Interviewer: What is the target, and where does the binder sit on it?

Designer: It is a phosphoglycerate mutase from Nocardioidaceae. The site combines a pocket rich in arginine and histidine with a neighboring hydrophobic patch edged by acidic residues. Every structure and binding effect here is computed, and however plausible, none is measured.

Interviewer: The target sequence is: MTTTRRIVIIRHAKAEPYGPTDVERVLADRGRVEGRMLGEWLAAEGITPDAAWVSYAARTRETWEVVAAGAGWTLEPVYDGALYGTDEDGVLDLLQGAADDVSTAVVVGHNPTMGMLVQLLDDGEGEATGSVALGSFPTSTAAVFEYDGDWADLSATSARLRAFHVARD

The starting minibinder, 78 residues long, is: VHFHHLSRELAEFLEQNPETYEKYKELYQARLEKHLYKRHGGDPDGFDPDFEDFDPSEEAFEILDRLDELMEDEEEEQ

Predicted starting complex, target first:
């Protein structure tokens, strides 16, 4: 039973600088274009998720929508308010609770948490290892990990960073 | 776009949040360093306890994500 799992960490696409509140800020036009391009890249990499957690913020919800459109995904994600204001340990806890039959998980969230999570998980052995500088994970960016093990055992330095892509028009 | 206009938006944000950025960035950097130190089999006893007492709020995460977006805009305009 050798199951290789995938973890895809996405920071939301470019948002408008203002909204009625921060949580309500929507994607800018540029962000919608680049988010769709990110989805197209994910499809070209052969990624099809069977689970996804997306922060409740408008910009992360809209990022999921444009990424899924670009990738041809029809999965309904879980929108999670905790992802709006949590650190990388909180996201790790969430992933550790994924169902045993999940083979490819996507998380769409915010900095600095997404960048720190990528650095935390990175085992140092993948083709894209070290792509994320401390606290730096651009908008419309995906990190693709492979992980051999049970979700409950996911931990620091336990995943292999296979790819890192910054979508820009 | 004038340099002044881009710098004005960032400057106004920093004026409204003068200590929040540096404090929260230091805390996240320290947390990452502690995790990386543990990854290499190190003992975390050397970390400053007072530095770890600060627990970021949801507002802090909003401020940091927003600041990072503004800085990304500045860099991409170069």
């Amino acid at each position: 039973m050798t199951t290789t799992r995938r973890i895809v960490i996405i920071r939301h696409a470019k948002a408008e600088p203002y909204g009625p509140t921060d949580v309500e800020r929507v994607l800018a036009d540029r962000g919608r274009v680049e988010g769709r391009m990110l989805g197209e890249w994910l499809a070209a990499e052969g990624i099809t998720p069977d689970a996804a957690w997306v922060s409740y913020a408008a910009r992360t919800r809209e990022t999921w929508e444009v990424v899924a459109a670009g990738a041809g995904w029809t999965l309904e994600p879980v929108y999670d308010g905790a992802l709006y204001g949590t650190d990388e340990d909180g996201v790790l806890d969430l992933l550790q609770g994924a169902a045993d039959d999940v083979s490819t998980a996507v998380v769409v969230g915010h900095n600095p948490t997404m960048g720190m999570l990528v650095q935390l998980l990175d085992d140092g052995e993948g083709e894209a290892t070290g792509s994320v500088a401390l606290g730096s994970f651009p908008t419309s960016t995906a990190a693709v990990f492979e992980y051999d093990g049970d979700w409950a055992d996911l931990s620091a330095t336990s995943a292999r960073l296979r790819a890192f892509h910054v979508a820009r028009d | 776009v004038h340099f002044h206009h881009l710098s004005r938006e960032l400057a106004e944000f920093l004026e409204q949040n003068p200590e929040t950025y540096e404090k929260y960035k230091e805390l996240y950097q320290a947390r990452l360093e502690k995790h990386l130190y543990k990854r290499h089999g190190g003992d975390p006893d050397g970390f400053d306890p007072d530095f770890e007492d600060f627990d970021p709020s949801e507002e802090a995460f909003e401020i940091l994500d927003r600041l990072d977006e503004l800085m990304e805009d500045e860099e991409e305009e170069q």

How do they meet?

Designer: The binder's helix 4 presents carboxylates to target Arg11, Arg25, Arg59 and Arg168, while its helix 2 lies over target Pro112, Met116, Leu120 and Leu134. Each step makes replacements in the best binder so far, the reference, and is compared with it.

Interviewer: What does Leu32Gln + Glu58Arg + Glu72Arg do?

Designer: It is predicted to weaken binding greatly, with no reliable placement on the target. In the reference, Leu32 touches target Gln119 and Leu134, Glu58 meets target Tyr84, and Glu72 pairs with target Arg11 and Arg168. Reversing that last charge probably causes repulsion, though its effect isn't isolated.

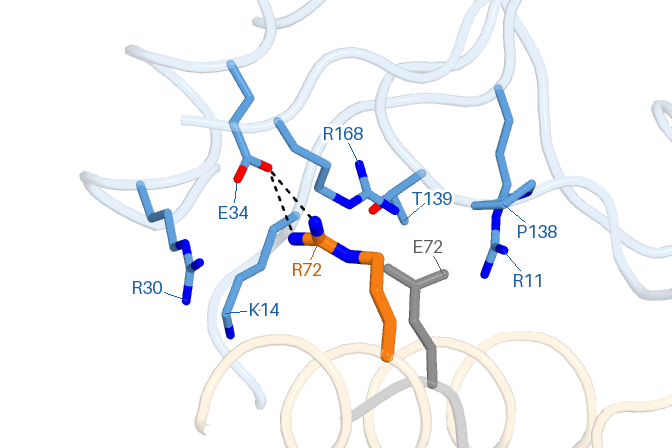
Glu72Arg near target Arg11 and Arg168, with the old side chain gray, the new one orange and target residues blue. Here and below, any dashes link polar atoms that lie close in one sampled model; the description keeps to bonds found in a majority of the models.

Interviewer: And Glu62Pro + Glu69Asn + Glu72Thr?

Designer: By the model, this is far less likely to bind, and its pose is uncertain. The carboxylates that pair with target Arg25 and Arg59, and with Arg11 and Arg168, are gone. Proline also cannot make Glu62's hydrogen bond to target Tyr84 and may distort helix 4.

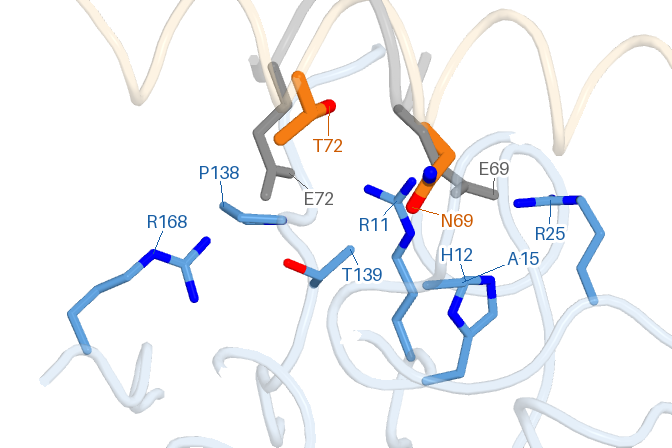
Glu69Asn and Glu72Thr with target Arg11, Arg25 and Arg168.

Interviewer: What about Tyr28Lys + Asp65Ser + Glu72Asp?

Designer: Predicted binding weakens sharply, and no dependable pose emerges. A charge replaces the ring lying on target Pro112 and Met116, and the acid at 72 shortens. Serine also removes Asp65's salt bridges to target Arg11 and Arg59. Any of these could contribute.

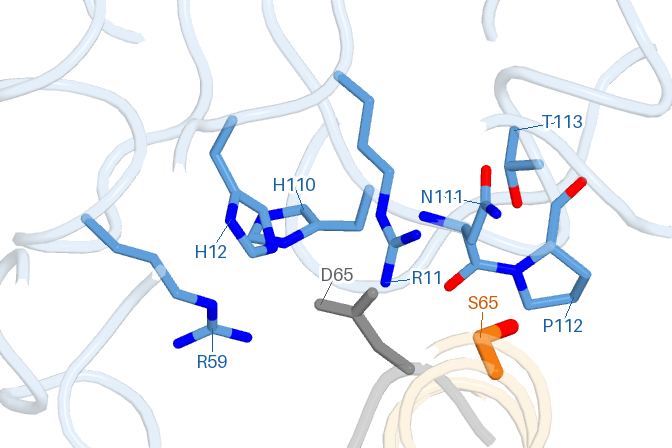
Asp65Ser, laid onto the earlier pose, with target Arg11, Arg59 and His110.

Interviewer: And Asp65Ser alone?

Designer: That too is predicted to weaken binding greatly, leaving no clear placement. Besides its salt bridges, Asp65 hydrogen-bonds to target His12, His110 and the Asn111 backbone. A small, neutral serine presumably cannot satisfy this positive pocket.

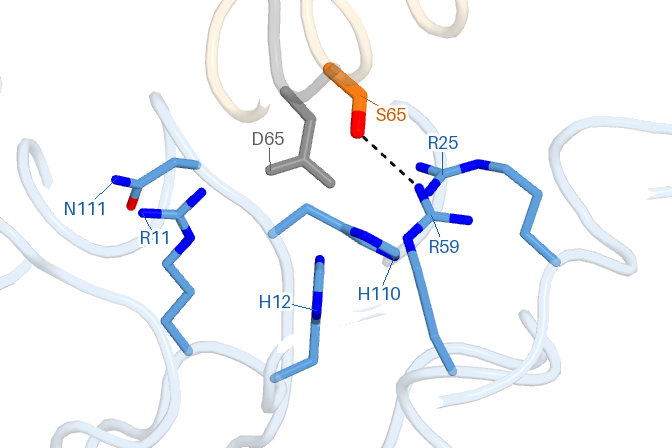
Asp65Ser among target Arg11, His12, Arg59 and His110.

Interviewer: How does Arg31Phe + Glu62Gln + Leu64Phe fare?

Designer: It is predicted to strengthen binding and becomes the reference. Position 31, on helix 2, trades salt bridges with target Asp87 and Asp89 for packing against Met116. Gln62 stays against target Tyr84 without putting a negative charge beside target Asp22, and Phe64 keeps leucine's contact with target Pro112. Nonpolar burial and reduced repulsion may both help, but the pose shifts and the credit can't be divided.

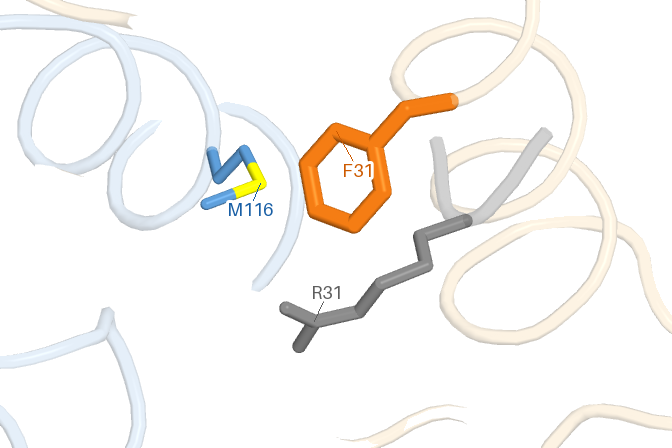
Arg31Phe beside target Met116, with the old binder laid onto the new pose.

Interviewer: What comes of Tyr28Met + His35Ile + Gln62Ile?

Designer: The model finds this more likely to bind, so all three carry forward. Ile35 gives up histidine's hydrogen bond to target Glu88 but extends its packing to Gln119 and Leu120, a surface that suits a nonpolar side chain. As the binder shifts, position 28 moves from target Pro112 to Leu134, and Ile62 touches target Asp22 as well as Tyr84.

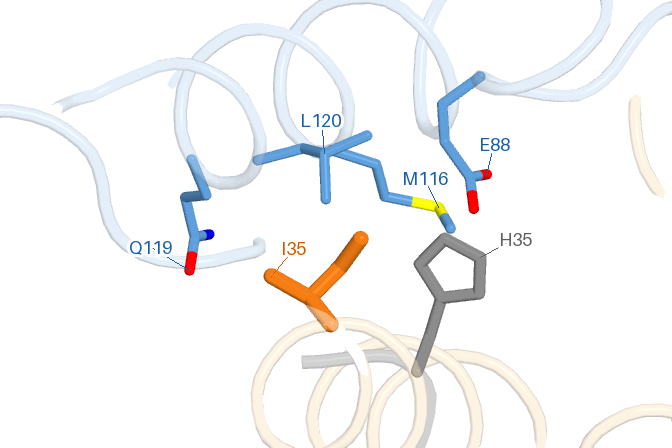
His35Ile with target Glu88, Met116, Gln119 and Leu120, the old binder laid onto the new pose.

Interviewer: And Arg39His + Leu70Trp + Glu76Trp?

Designer: This step is predicted to weaken binding considerably. His39 rests on target Leu120, whereas arginine hydrogen-bonds to the backbone of target Gln119 and Asp122. Trp70 reaches target Pro17, but Trp76 finds no lasting partner in place of glutamate's salt bridges to target Arg30 and Arg168. The added bulk apparently doesn't repay the polar losses.

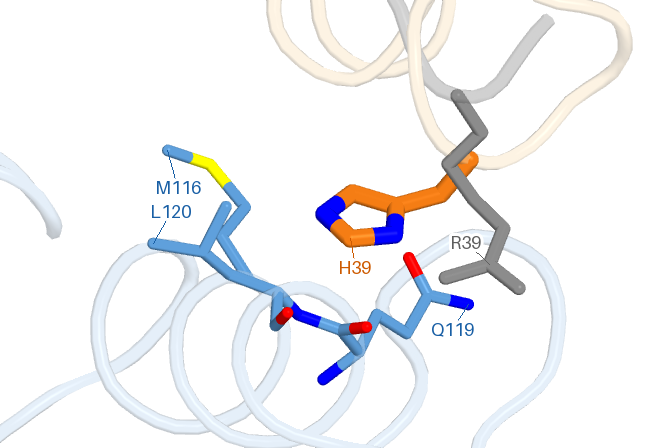
Arg39His near target Gln119 and Leu120, with the old binder laid onto the new pose.

Interviewer: What about Ile35Leu + Glu58Asp + Glu76Gln?

Designer: Binding becomes much less likely, by the model. Leu35 keeps target Gln119 and Leu120 but loses Glu88 and Met116. The shorter Asp58 only grazes target Gly85, and neutral Gln76 hardly engages target Arg30 and Arg168. Each replacement looks conservative, yet each thins the interface.

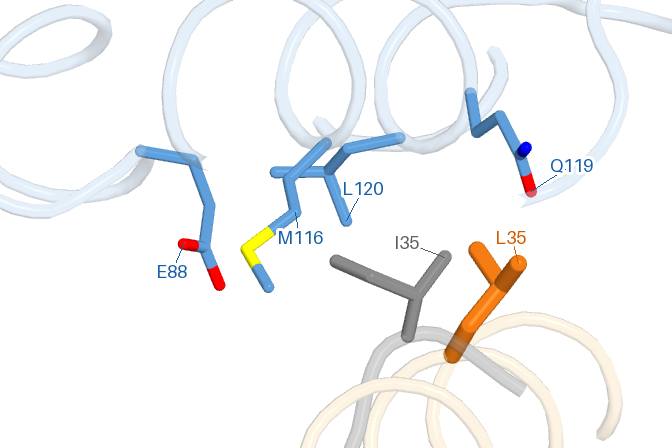
Ile35Leu with target Glu88, Met116, Gln119 and Leu120.

Interviewer: How about Met28Phe + Lys34Leu + Asp65Ala?

Designer: The prediction is far weaker binding, without a trustworthy pose. A ring replaces the methionine on target Leu134, and Lys34's salt bridges to target Asp87 and Glu88 become impossible. Removing Asp65's carboxylate is a likely cause, given the serine result, though alanine isn't tested alone.

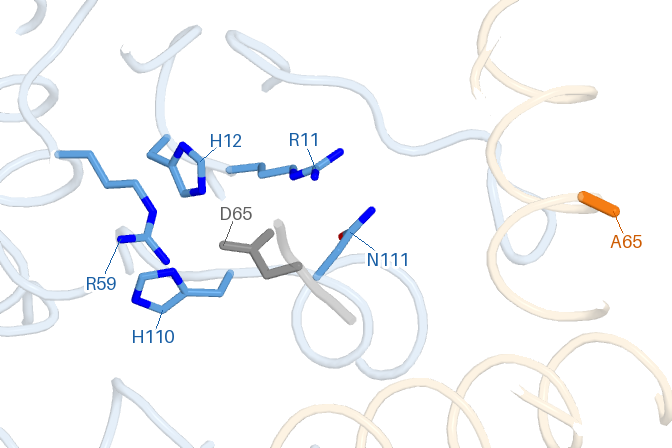
Asp65Ala, laid onto the earlier pose, with target Arg11, Arg59 and His110.

Interviewer: What does Phe31Arg do by itself?

Designer: It is predicted to weaken binding greatly. The restored arginine pairs with target Asp87 and Glu88, but gives up the ring's contacts with target Pro112, Met116 and Leu134. This isolates position 31 and suggests that, in this reference, covering the hydrophobic patch is worth more than those salt bridges.

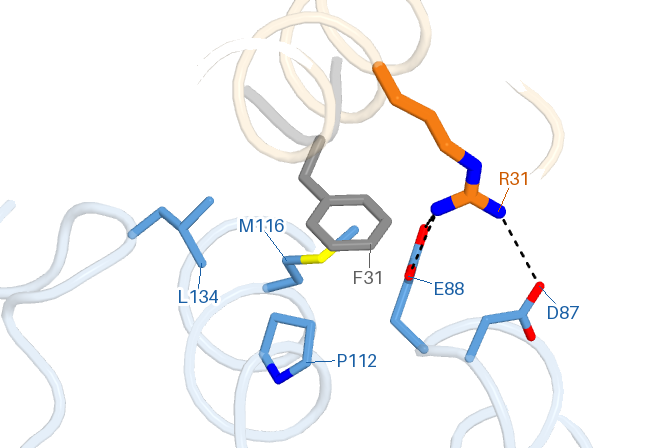
Phe31Arg with target Asp87, Glu88, Pro112, Met116 and Leu134.

Interviewer: And Lys34Asp + Glu58Ala + Arg66Asn?

Designer: The model makes it far less likely to bind and cannot place it reliably. Asp34 would face target Asp87 and Glu88 with a like charge, and alanine trims the side chain beside target Gly85. Asparagine may be too short for Arg66's hydrogen bond to the target's Pro17 backbone.

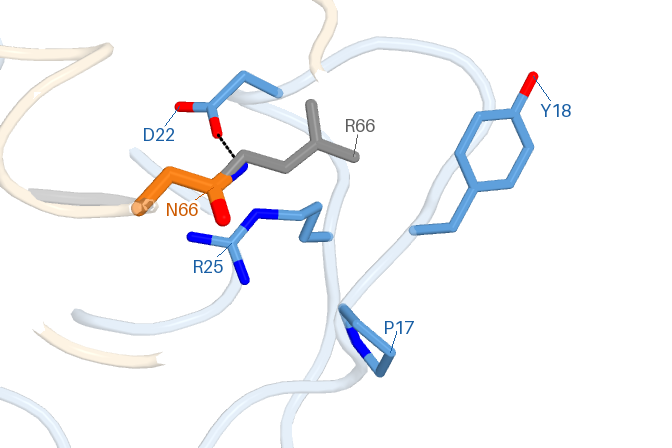
Arg66Asn near target Pro17, Tyr18 and Arg25.

Interviewer: What does Asp65Ser do in the present reference?

Designer: Again it is predicted to weaken binding severely, with no settled pose. The gains elsewhere apparently can't substitute for the carboxylate's network with target Arg11, His12, Arg59 and His110.

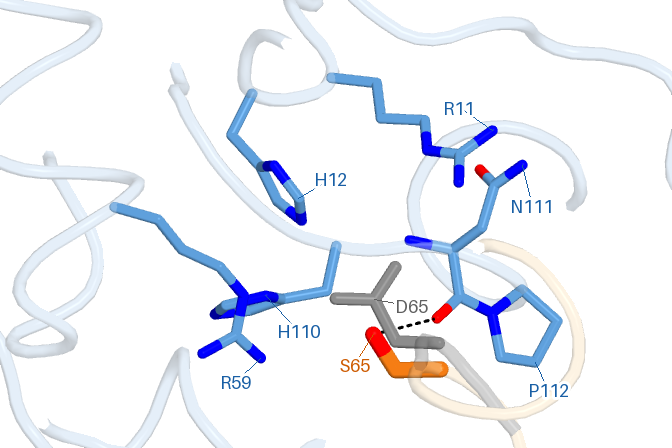
Asp65Ser with target Arg11, His12, Arg59 and His110.

Interviewer: What about Lys38His?

Designer: It is predicted to strengthen binding and gives the new reference. Lys38, on helix 2, pairs with target Glu88 and Asp89 and touches Leu120, whereas histidine lies against target Ala156. Elsewhere, binder Tyr24 gains contact with target Pro112, and binder Leu27 and Met28 with target Met116. The benefit may come from how the whole helix settles.

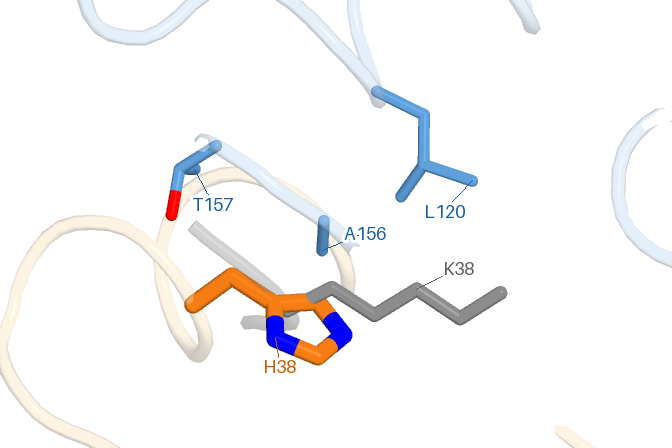
Lys38His near target Leu120, Ala156 and Thr157, with the old binder laid onto the new pose.

Interviewer: And Glu58Ala alone?

Designer: By the model, that is much less likely to bind. Both side chains touch target Gly85, so the local contacts don't explain it. Distant contacts change in both directions, including the loss of binder Tyr24's contact with target Pro112.

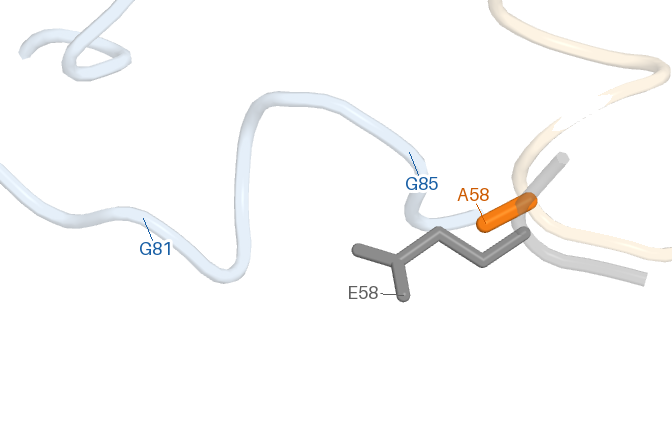
Glu58Ala beside target Gly81 and Gly85.

Interviewer: How does Tyr24Phe + Leu27Arg + Arg39Lys fare?

Designer: Predicted binding weakens greatly. Positions 24 and 27 lose their hold on target Pro112 and Met116, and Lys39 pairs with target Asp87 in place of arginine's bond to the Asp122 backbone. The pose shifts, and binder Met28 and Phe31 also leave target Met116, which suggests poorer coverage of the patch.

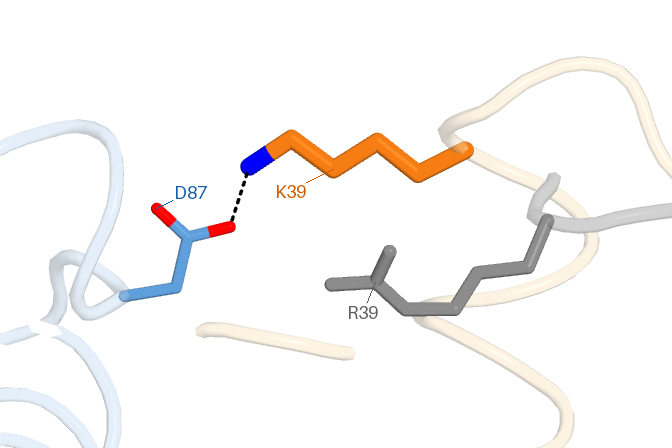
Arg39Lys beside target Asp87, with the old binder laid onto the new pose.

Interviewer: What about Phe61Tyr + Glu69Leu + Asp73Leu?

Designer: This is far less likely to bind, by the model, and its placement is unresolved. The leucines remove salt bridges to target Arg25 and Lys14. Tyrosine adds a hydroxyl that may fit poorly where Phe61 meets target Gly85, Asp87 and Pro112.

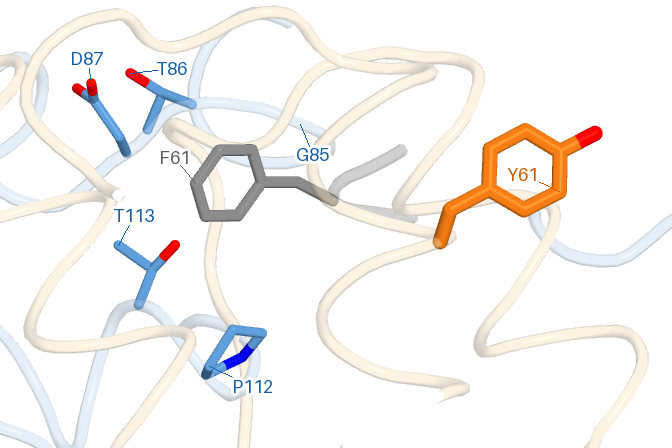
Phe61Tyr, laid onto the earlier pose, with target Gly85, Asp87 and Pro112.

Interviewer: And Lys34Gln + Glu58Ala + Glu69Asp?

Designer: It is predicted to weaken binding substantially. Gln34 loses the salt bridges to target Glu88 and Asp89, and position 69 switches from target Arg25 to Lys14 as the binder moves. Ala58 still touches target Gly85, but that replacement is costly alone, so the other two can't be judged separately.

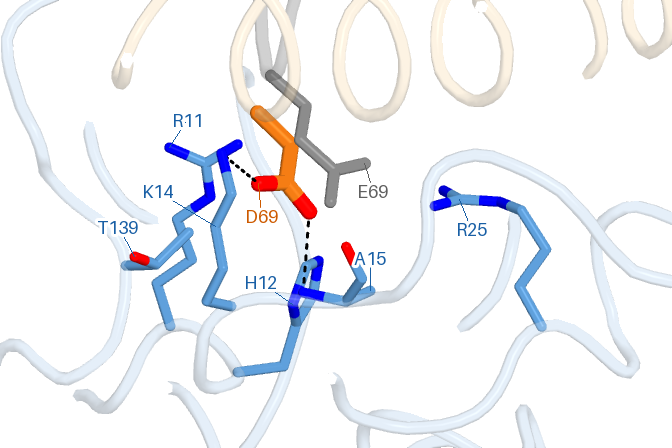
Glu69Asp with target Lys14, Ala15 and Arg25.

Interviewer: Which design comes out best overall?

Designer: The one carrying Tyr28Met + Arg31Phe + His35Ile + Lys38His + Glu62Ile + Leu64Phe. By the model, it is far more likely to bind than the start, and its interface is confidently predicted. Its sequence is: VHFHHLSRELAEFLEQNPETYEKYKELMQAFLEKILYHRHGGDPDGFDPDFEDFDPSEEAFIIFDRLDELMEDEEEEQ

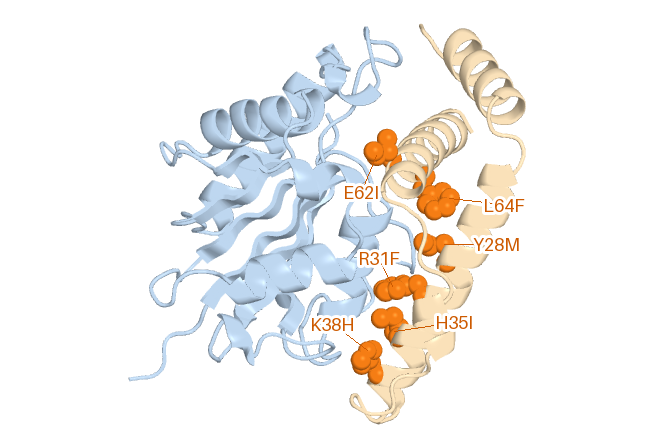
The final complex, with the target pale blue, the binder pale orange and side chains that differ from the start as orange spheres.

Interviewer: So what does this target want from a binder?

Designer: The predictions favor an acidic face on helix 4. Asp65, beside target Arg59 and His110, has the clearest support, and Glu58 is preferred to alanine for unclear reasons. Binder Asp68, Glu69, Glu72, Asp73 and Glu76 pair with the target's positive residues, though none is tested alone. Nonpolar side chains at 61, 62 and 64 cover target Tyr84, Gly85 and Pro112.

On helix 2, they favor hydrophobic coverage of target Met116, Leu120 and Leu134, notably by Phe31, with binder Leu27, Met28, Leu32 and Ile35 around it. Histidine is preferred to lysine at 38, while Lys34 and Arg39 supply polar contacts at the edge. They disfavor neutralizing or reversing the acids facing the pocket, and giving up helix 2's packing for extra salt bridges.